Binder design against a rhodanese domain-containing protein

The target was a rhodanese domain-containing protein from Arcobacteraceae.

Target sequence: MKWLLFLLLSTSIFLNASDVKSLNATKINKYLSLNGIVVDIRSKQTQEKTGVIPESYKLPLVKEDEKSLKIWKFKLLKILKSAKRSFLLVDEDGTNSKKLAQRLKKDGFIQAIYLKGGFDNWKNNTK

Starting binder sequence: SKEEFRKEIIEGLLIIIELVKNKNPQDLKFAREILKDLKEEVKEEDENEEEEDEVSKSLRKMIYRAAKVIKAKSKEEIRKEINKLLALIES

Co-folded model of the target and the binder:
Amino acid sequence: MKWLLFLLLSTSIFLNASDVKSLNATKINKYLSLNGIVVDIRSKQTQEKTGVIPESYKLPLVKEDEKSLKIWKFKLLKILKSAKRSFLLVDEDGTNSKKLAQRLKKDGFIQAIYLKGGFDNWKNNTK
Amino acid sequence: SKEEFRKEIIEGLLIIIELVKNKNPQDLKFAREILKDLKEEVKEEDENEEEEDEVSKSLRKMIYRAAKVIKAKSKEEIRKEINKLLALIES
Repeated sequence: MKWLLFLLLSTSIFLNASDVKSLNATKINKYLSLNGIVVDIRSKQTQEKTGVIPESYKLPLVKEDEKSLKIWKFKLLKILKSAKRSFLLVDEDGTNSKKLAQRLKKDGFIQAIYLKGGFDNWKNNTK
Repeated sequence: SKEEFRKEIIEGLLIIIELVKNKNPQDLKFAREILKDLKEEVKEEDENEEEEDEVSKSLRKMIYRAAKVIKAKSKEEIRKEINKLLALIES
């Protein structure tokens, strides 16, 4: 592999690192009333312990190796049925869901957004 | 089981149909990626069998037709190839 190709790919990654939009937890009910899709990526155990935001699709992503992500993306596409369909990613605190949204947007899921502060922030705001 | 395997392949084929019907470049790219994965899964299943069975023959016909759906260039060709694929799935 030529070193020049590697440098170009690295530069492209930095230049194409996209800002993904977040949704504030206070906007969840409006989002759902407009038929918004919510995807909870936390472990099955965590989802069982805490519950999920109402109407969420449960789609855990435990490992982010390429094989696991490929299977996960296929399941996501069965839910979305199009690259144009928007969806909200939810993890514990927003950090992993932000990273995943950035990766998915780069991979062609152009309408990926994430819940600011994750499930934990949403739960605290609804007590 | 062979029934569960068949169902998984058909789920992928149905998603390919939906993506092609959306008529946009990114969904068509996703359809091609899914087809590639389905071809590999069926190939791997066939390599574990001494004799080809009717399920494997049926799935390969479906995959061949799905490739035609993806390659079709006109709206009429797409519709025609989708109908042929759906007929295979429902048979």

All structures and binding effects described here were predicted by computation rather than measured.

1. With Gln26Ile applied to the starting design, predicted binding was enhanced. On binder helix 2, glutamine had rested against target Ala83 and Gly108. Isoleucine kept Gly108 and exchanged Ala83 for Lys84 and Ile110 as the pose shifted, suggesting that this patch suited a branched hydrophobic side chain. This variant became the template, the base for further mutations.

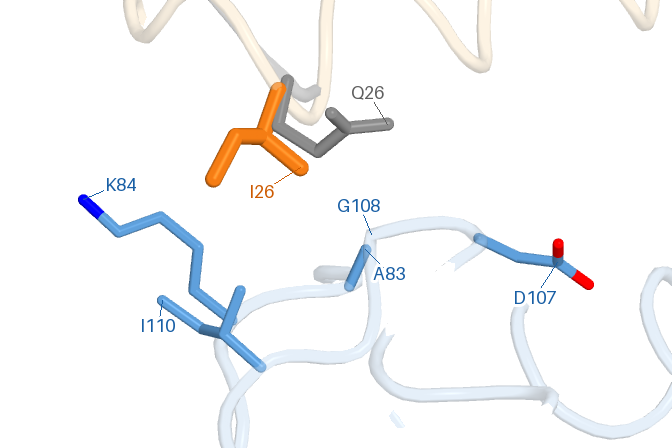
Gln26Ile near target Lys84, Gly108 and Ile110, with the old side chain gray, the new one orange and target residues blue. Each close-up shows one of several predicted models, with close polar atoms joined by dashes; the text goes by what most predictions agree on, which may be fewer bonds.

2. Given Glu11Trp and Lys29Met, the binder was expected to bind far worse. No reliable complex emerged, and the template stayed. Binder Glu11, on helix 1, had formed a salt bridge with target Lys78, whereas binder Lys29 only grazed target Asp107. Losing the bridge was a plausible cause, though neither mutation was tested alone.

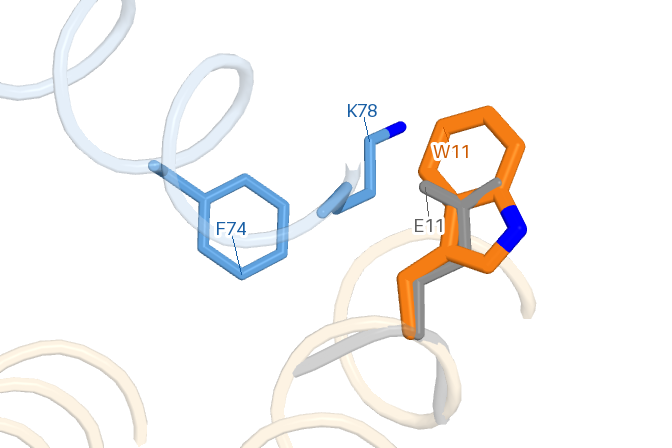
Glu11Trp laid onto the template's pose, beside target Phe74 and Lys78.

3. With Leu19Asn and Ile26Met, the modelled binder appeared to bind far less tightly. Its placement became uncertain. Binder Leu19 had only brushed target Leu77, Lys81 and Ser82, but asparagine may have suited helix 1 poorly. Flexible methionine may also have lost isoleucine's fit against target Lys84, Gly108 and Ile110.

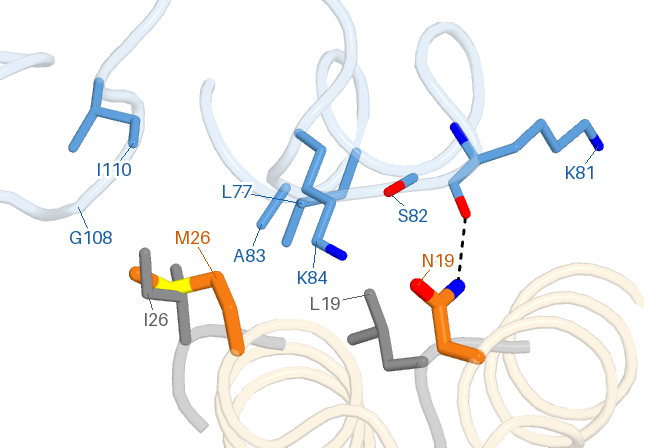
Leu19Asn and Ile26Met near target Leu77, Lys84 and Ile110.

4. With Asp27Arg applied, computed binding was sharply reduced. Binder Asp27, on helix 2, had hydrogen-bonded to target Ser82 and the backbone of Ala83. This mutation alone left no dependable pose, probably because long, positive arginine could not replace a short hydrogen-bond acceptor at this lysine-flanked loop.

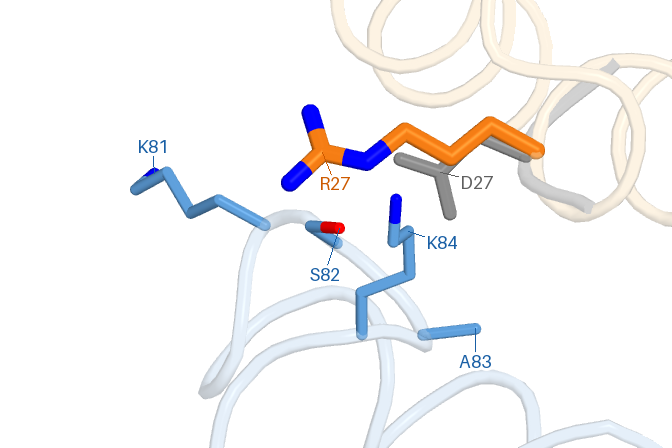
Asp27Arg laid onto the template's pose, beside target Ser82 and Ala83.

5. Given Ile15Lys and Asn22Asp, the binder was predicted to bind much worse. On helix 1, Ile15 had lain against target Phe74 and Lys78, and binder Asn22 had hydrogen-bonded to the target's Lys81 backbone. The variant could not be placed reliably. Its new lysine may have repelled target Lys78, while aspartate lacked asparagine's hydrogen-bond donor.

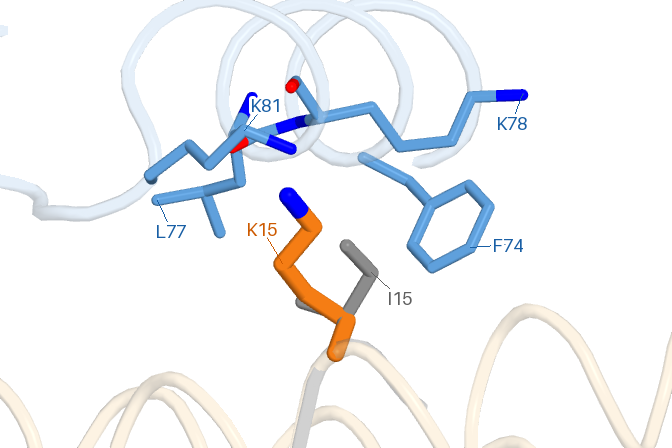
Ile15Lys laid onto the template's pose, beside target Phe74 and Lys78.

6. With Glu11Met and Ile26Glu, the binder appeared far weaker in the prediction. No clear binding mode remained. Methionine could not keep the salt bridge to target Lys78, and glutamate put a charge where isoleucine had met target Gly108 and Ile110. Either could have been responsible.

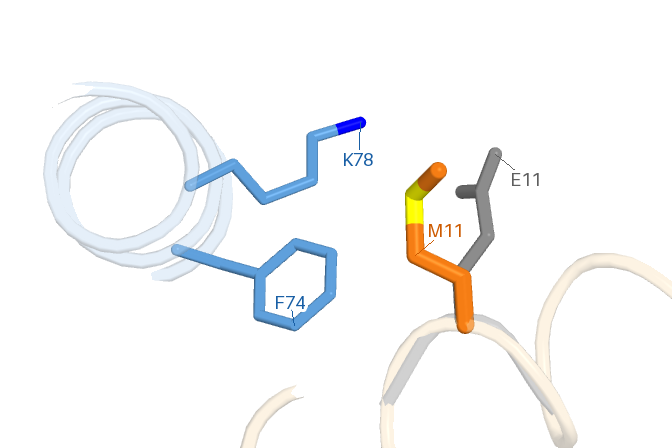
Glu11Met laid onto the template's pose, beside target Phe74 and Lys78.

7. With Asp37Glu applied, predicted binding was roughly maintained. Both acids reached from binder helix 2 to lie against target Lys70 and form a salt bridge, so the extra methylene apparently added little. The template kept aspartate.

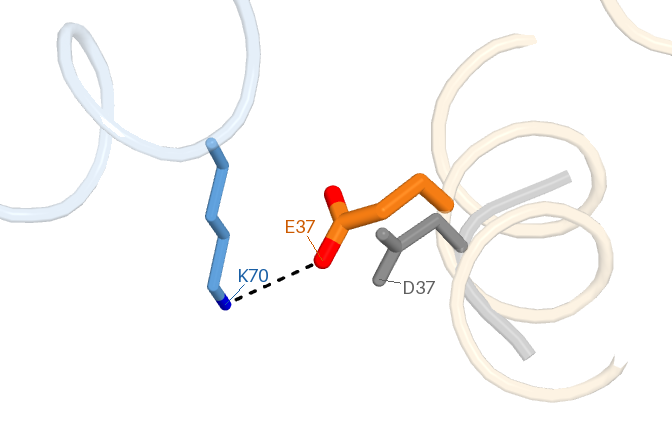
Asp37Glu beside target Lys70.

8. Given Ile15His and Phe30Met, the binder was expected to bind far worse. Binder Phe30, on helix 2, had sat among target Leu77, Ala83, Gly108 and Phe109. Methionine may have filled that largely nonpolar site poorly, and histidine may have been too polar beside target Phe74, but no trustworthy structure emerged to distinguish these explanations.

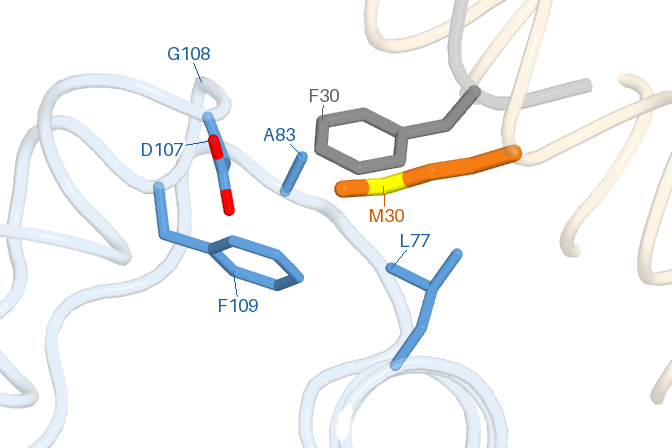
Phe30Met among target Leu77, Ala83 and Phe109.

9. With Glu18Ile and Lys29Arg, the modelled binder appeared to bind more tightly. Both original residues had only skimmed the target. Now Ile18, on helix 1, leaned on target Lys81, probably along its aliphatic stem. Arg29, on helix 2, formed a salt bridge with target Asp107 and a hydrogen bond to its backbone, a double role suited to the guanidinium group. Both entered the template, their separate contributions unknown.

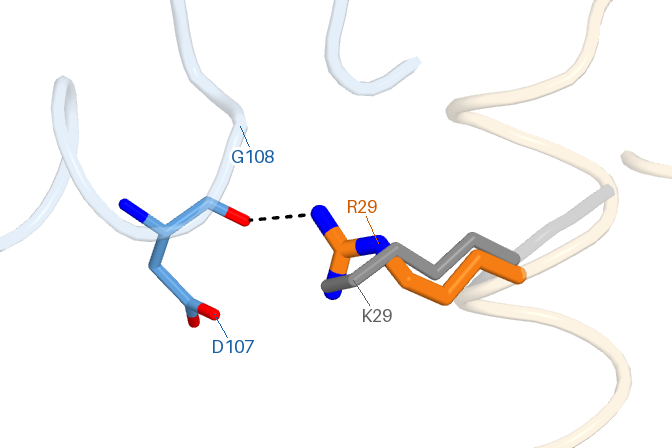
Lys29Arg beside target Asp107 and Gly108.

10. With Asn24Leu and Phe30Gln applied, computed binding was greatly reduced. Leu24, in a binder loop, touched target Lys84 as asparagine had. Binder Gln30 kept target Leu77 and Phe109 and hydrogen-bonded to the Asp107 backbone, but lost Ala83. Binder Arg29 moved its backbone bond to target Lys106, and binder Ile26 traded target Gly108 for Ala83. The new polar contacts probably could not compensate for the missing ring.

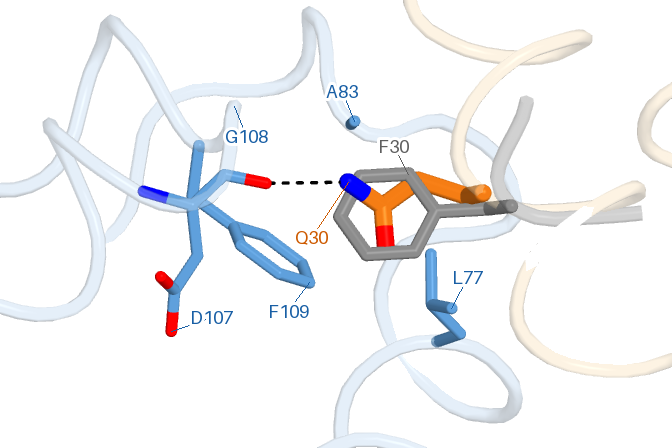
Phe30Gln among target Leu77, Asp107 and Phe109.

11. Given Ile15Met and Phe30Leu, the binder was predicted to bind worse. Binder Met15 and Leu19 gained contact with target Leu77, but the smaller Leu30 no longer reached target Asp107 or Phe109. Binder Ile26 also left target Gly108, and binder Arg29 lost its backbone hydrogen bond. Hydrophobicity alone seemed insufficient at position 30, although Met15 may have contributed.

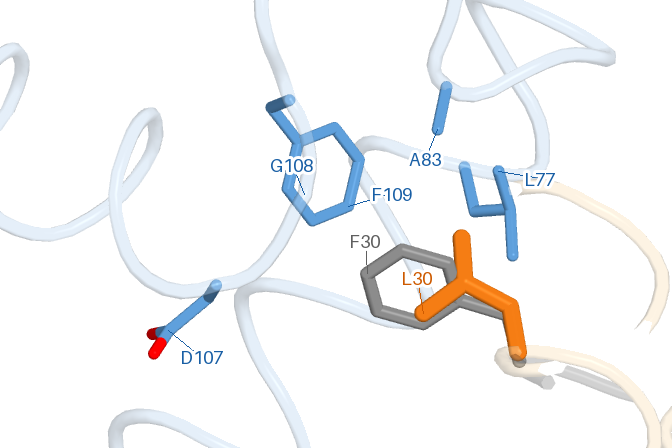
Phe30Leu among target Leu77, Ala83 and Phe109.

12. With Phe30Tyr and Ile34Phe, the binder appeared to bind less tightly in the model. Binder Tyr30 retained target Leu77, Ala83 and Phe109 and hydrogen-bonded to the Asp107 backbone. One helical turn along, binder Phe34 kept target Phe74 and added Leu77. Although binder Ile26 lost target Lys84, the contacts did not readily explain the decline.

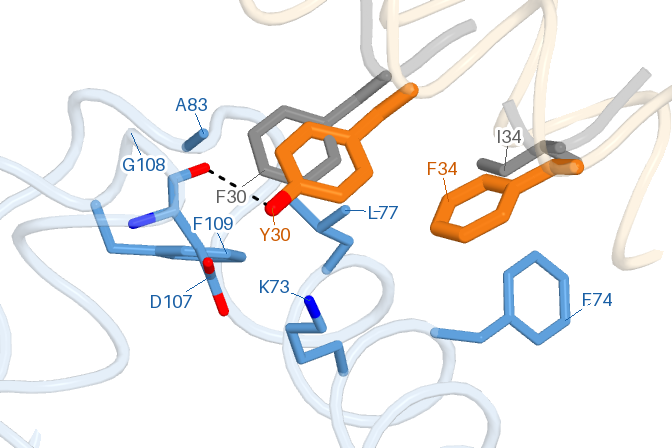
Phe30Tyr and Ile34Phe near target Phe74, Leu77 and Asp107.

13. With Leu19Ile and Phe30Gln applied, predicted binding fell steeply. The binder had no well-defined position on the target. Glutamine again removed the ring facing target Leu77 and Phe109, the likelier cause given variant 10. Binder Leu19 had made only glancing contacts, though beta-branched isoleucine could have disturbed its helix.

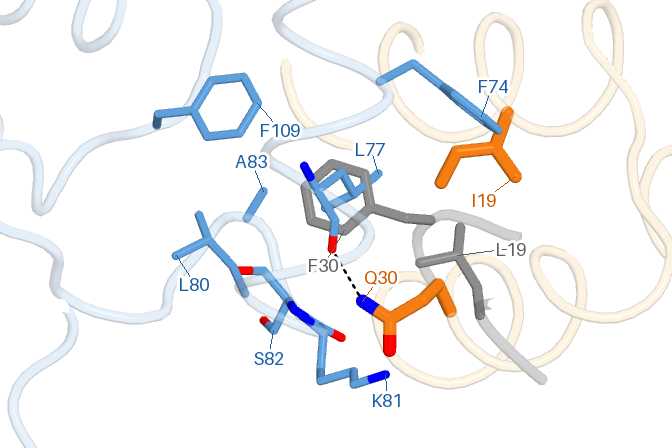
Phe30Gln and Leu19Ile near target Leu77, Lys81 and Phe109.

14. Given Val20Ile, the binder was expected to bind about as well as before. Neither side chain at this helix 1 position made lasting contact with the target, which probably explained the tolerance. The template kept valine.

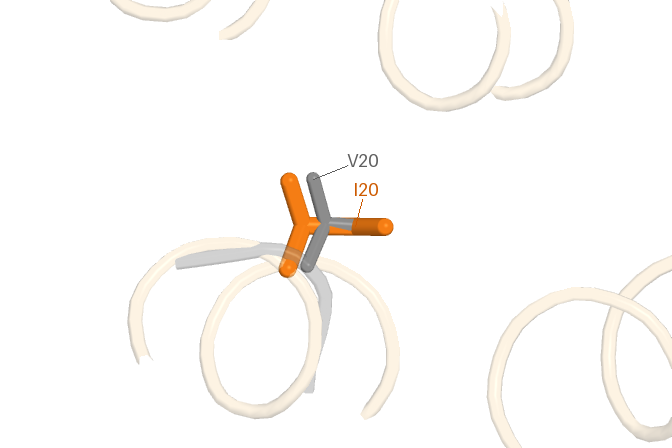
Val20Ile, with no target residue close enough to be drawn.

15. With Ile18Leu and Phe30Gly, the modelled binder appeared to bind far less tightly. No convincing complex was found. The swap beside target Lys81 was conservative, whereas glycine removed the whole side chain facing target Leu77, Ala83 and Phe109 and may have loosened binder helix 2, making it the stronger suspect.

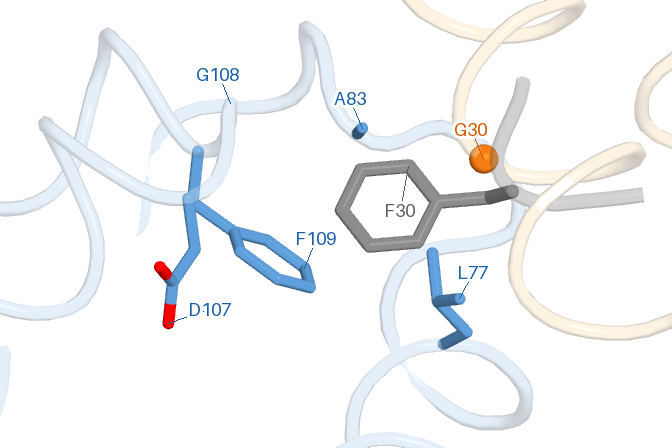
Phe30Gly among target Leu77, Ala83 and Phe109.

16. With Ile15Gln and Asn22Leu applied, computed binding was severely reduced. The pose was left unresolved. Glutamine made the side chain facing target Phe74 and Lys78 polar, while leucine could not hydrogen-bond to the target's Lys81 backbone. As in variant 5, the effects of the two positions could not be separated.

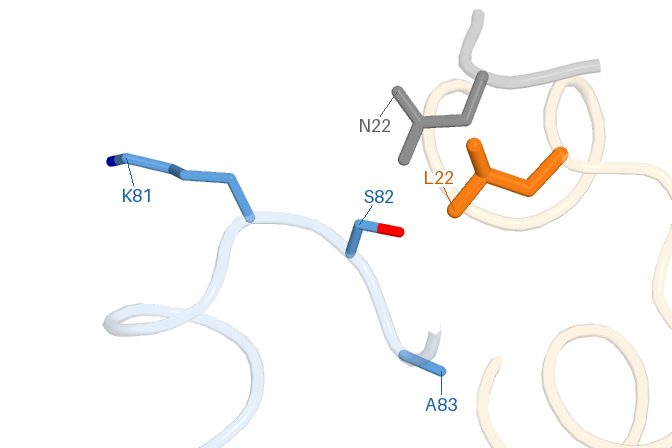
Asn22Leu beside target Lys81, Ser82 and Ala83.

17. Given Gly12Phe and Asp37Phe, the binder was predicted to bind better. From helix 1, Phe12 settled against target Phe74, which glycine had scarcely reached. From helix 2, Phe37 gave up the salt bridge to target Lys70 and covered Lys67, Ile71 and Phe74. Binder Phe30 and Glu33 engaged target Lys73, the latter through a salt bridge, and binder Leu19 met target Leu77, while binder Ile15 lost target Phe74. Burying more nonpolar surface plausibly outweighed the losses, and both mutations joined the template.

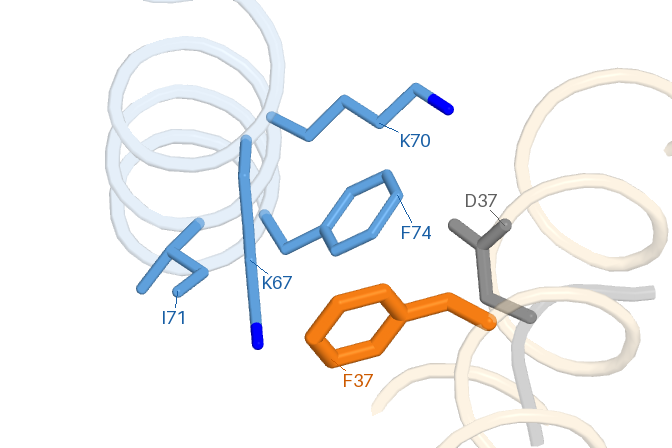
Asp37Phe near target Lys67, Lys70, Ile71 and Phe74.

18. With Ile15Val and Glu41Ala, the binder appeared to bind about as tightly in the prediction. Binder Val15 kept target Lys78 and added Leu77, while Ala41, on helix 2, lost the salt bridge to target Lys67. The contacts with target Lys73 also disappeared, as did a like-charge approach between binder Glu33 and target Asp107. Gains and losses may have balanced, and the template stayed.

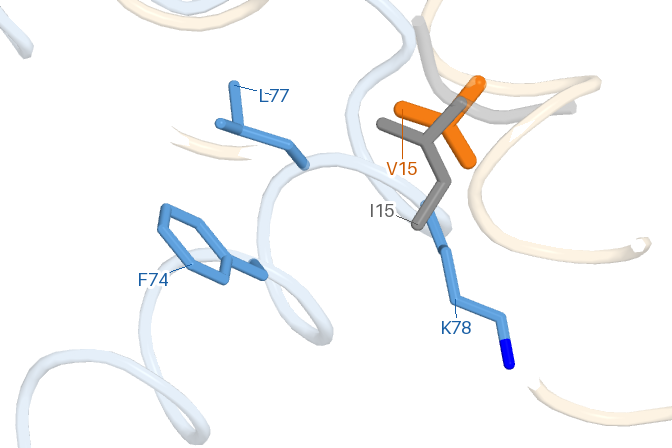
Ile15Val beside target Phe74, Leu77 and Lys78.

19. With Ile18Glu and Phe37Ile applied, predicted binding was reduced. Binder Glu18 hardly reached target Lys81 despite their opposite charges. Binder Ile37 kept target Phe74 but lost Lys67 and Ile71, and the contacts with target Lys73 vanished. Thinner packing at either position could have explained the result.

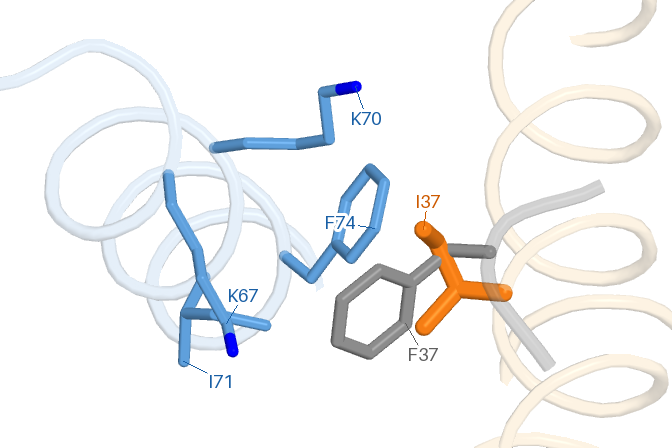
Phe37Ile near target Lys67, Ile71 and Phe74.

The best design was variant 17, carrying Gly12Phe, Glu18Ile, Gln26Ile, Lys29Arg and Asp37Phe. It was predicted to bind far better than the start, and its interface was modelled with confidence.

Final binder sequence: SKEEFRKEIIEFLLIIIILVKNKNPIDLRFAREILKFLKEEVKEEDENEEEEDEVSKSLRKMIYRAAKVIKAKSKEEIRKEINKLLALIES

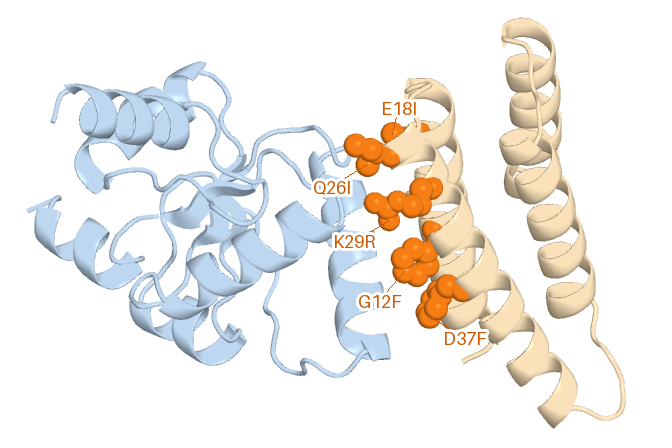
The final complex, with the target pale blue, the binder pale orange and side chains that differ from the start as orange spheres.

The predictions favored hydrophobic cover of the target helix from Lys67 to Lys78. Binder Phe12, Ile34 and Phe37 gathered around target Phe74, with aliphatic residues at binder positions 15 and 19 alongside. Binder Phe30 spanned target Leu77, Ala83 and Phe109, and every variant replacing it fared worse, though each carried a second mutation.

At the target's loops, the predictions favored isoleucine at binder positions 18 and 26, together with well-placed polar groups: binder Asp27 for target Ser82 and Ala83, Asn22 for the target's Lys81 backbone, and Arg29 for target Asp107. Of these, only positions 26 and 27 were tested singly. Binder Glu11, paired with target Lys78, also seemed worth keeping, whereas the salt bridges from binder positions 37 and 41 looked dispensable.

The predictions disfavored arginine at binder position 27 and, on the evidence of paired mutations, polar residues at 15, loss of the acid at 11 or the amide at 22, and nonaromatic side chains at 30. Extra aromatic bulk was not favored everywhere, as the binder's Tyr30 and Phe34 pair showed.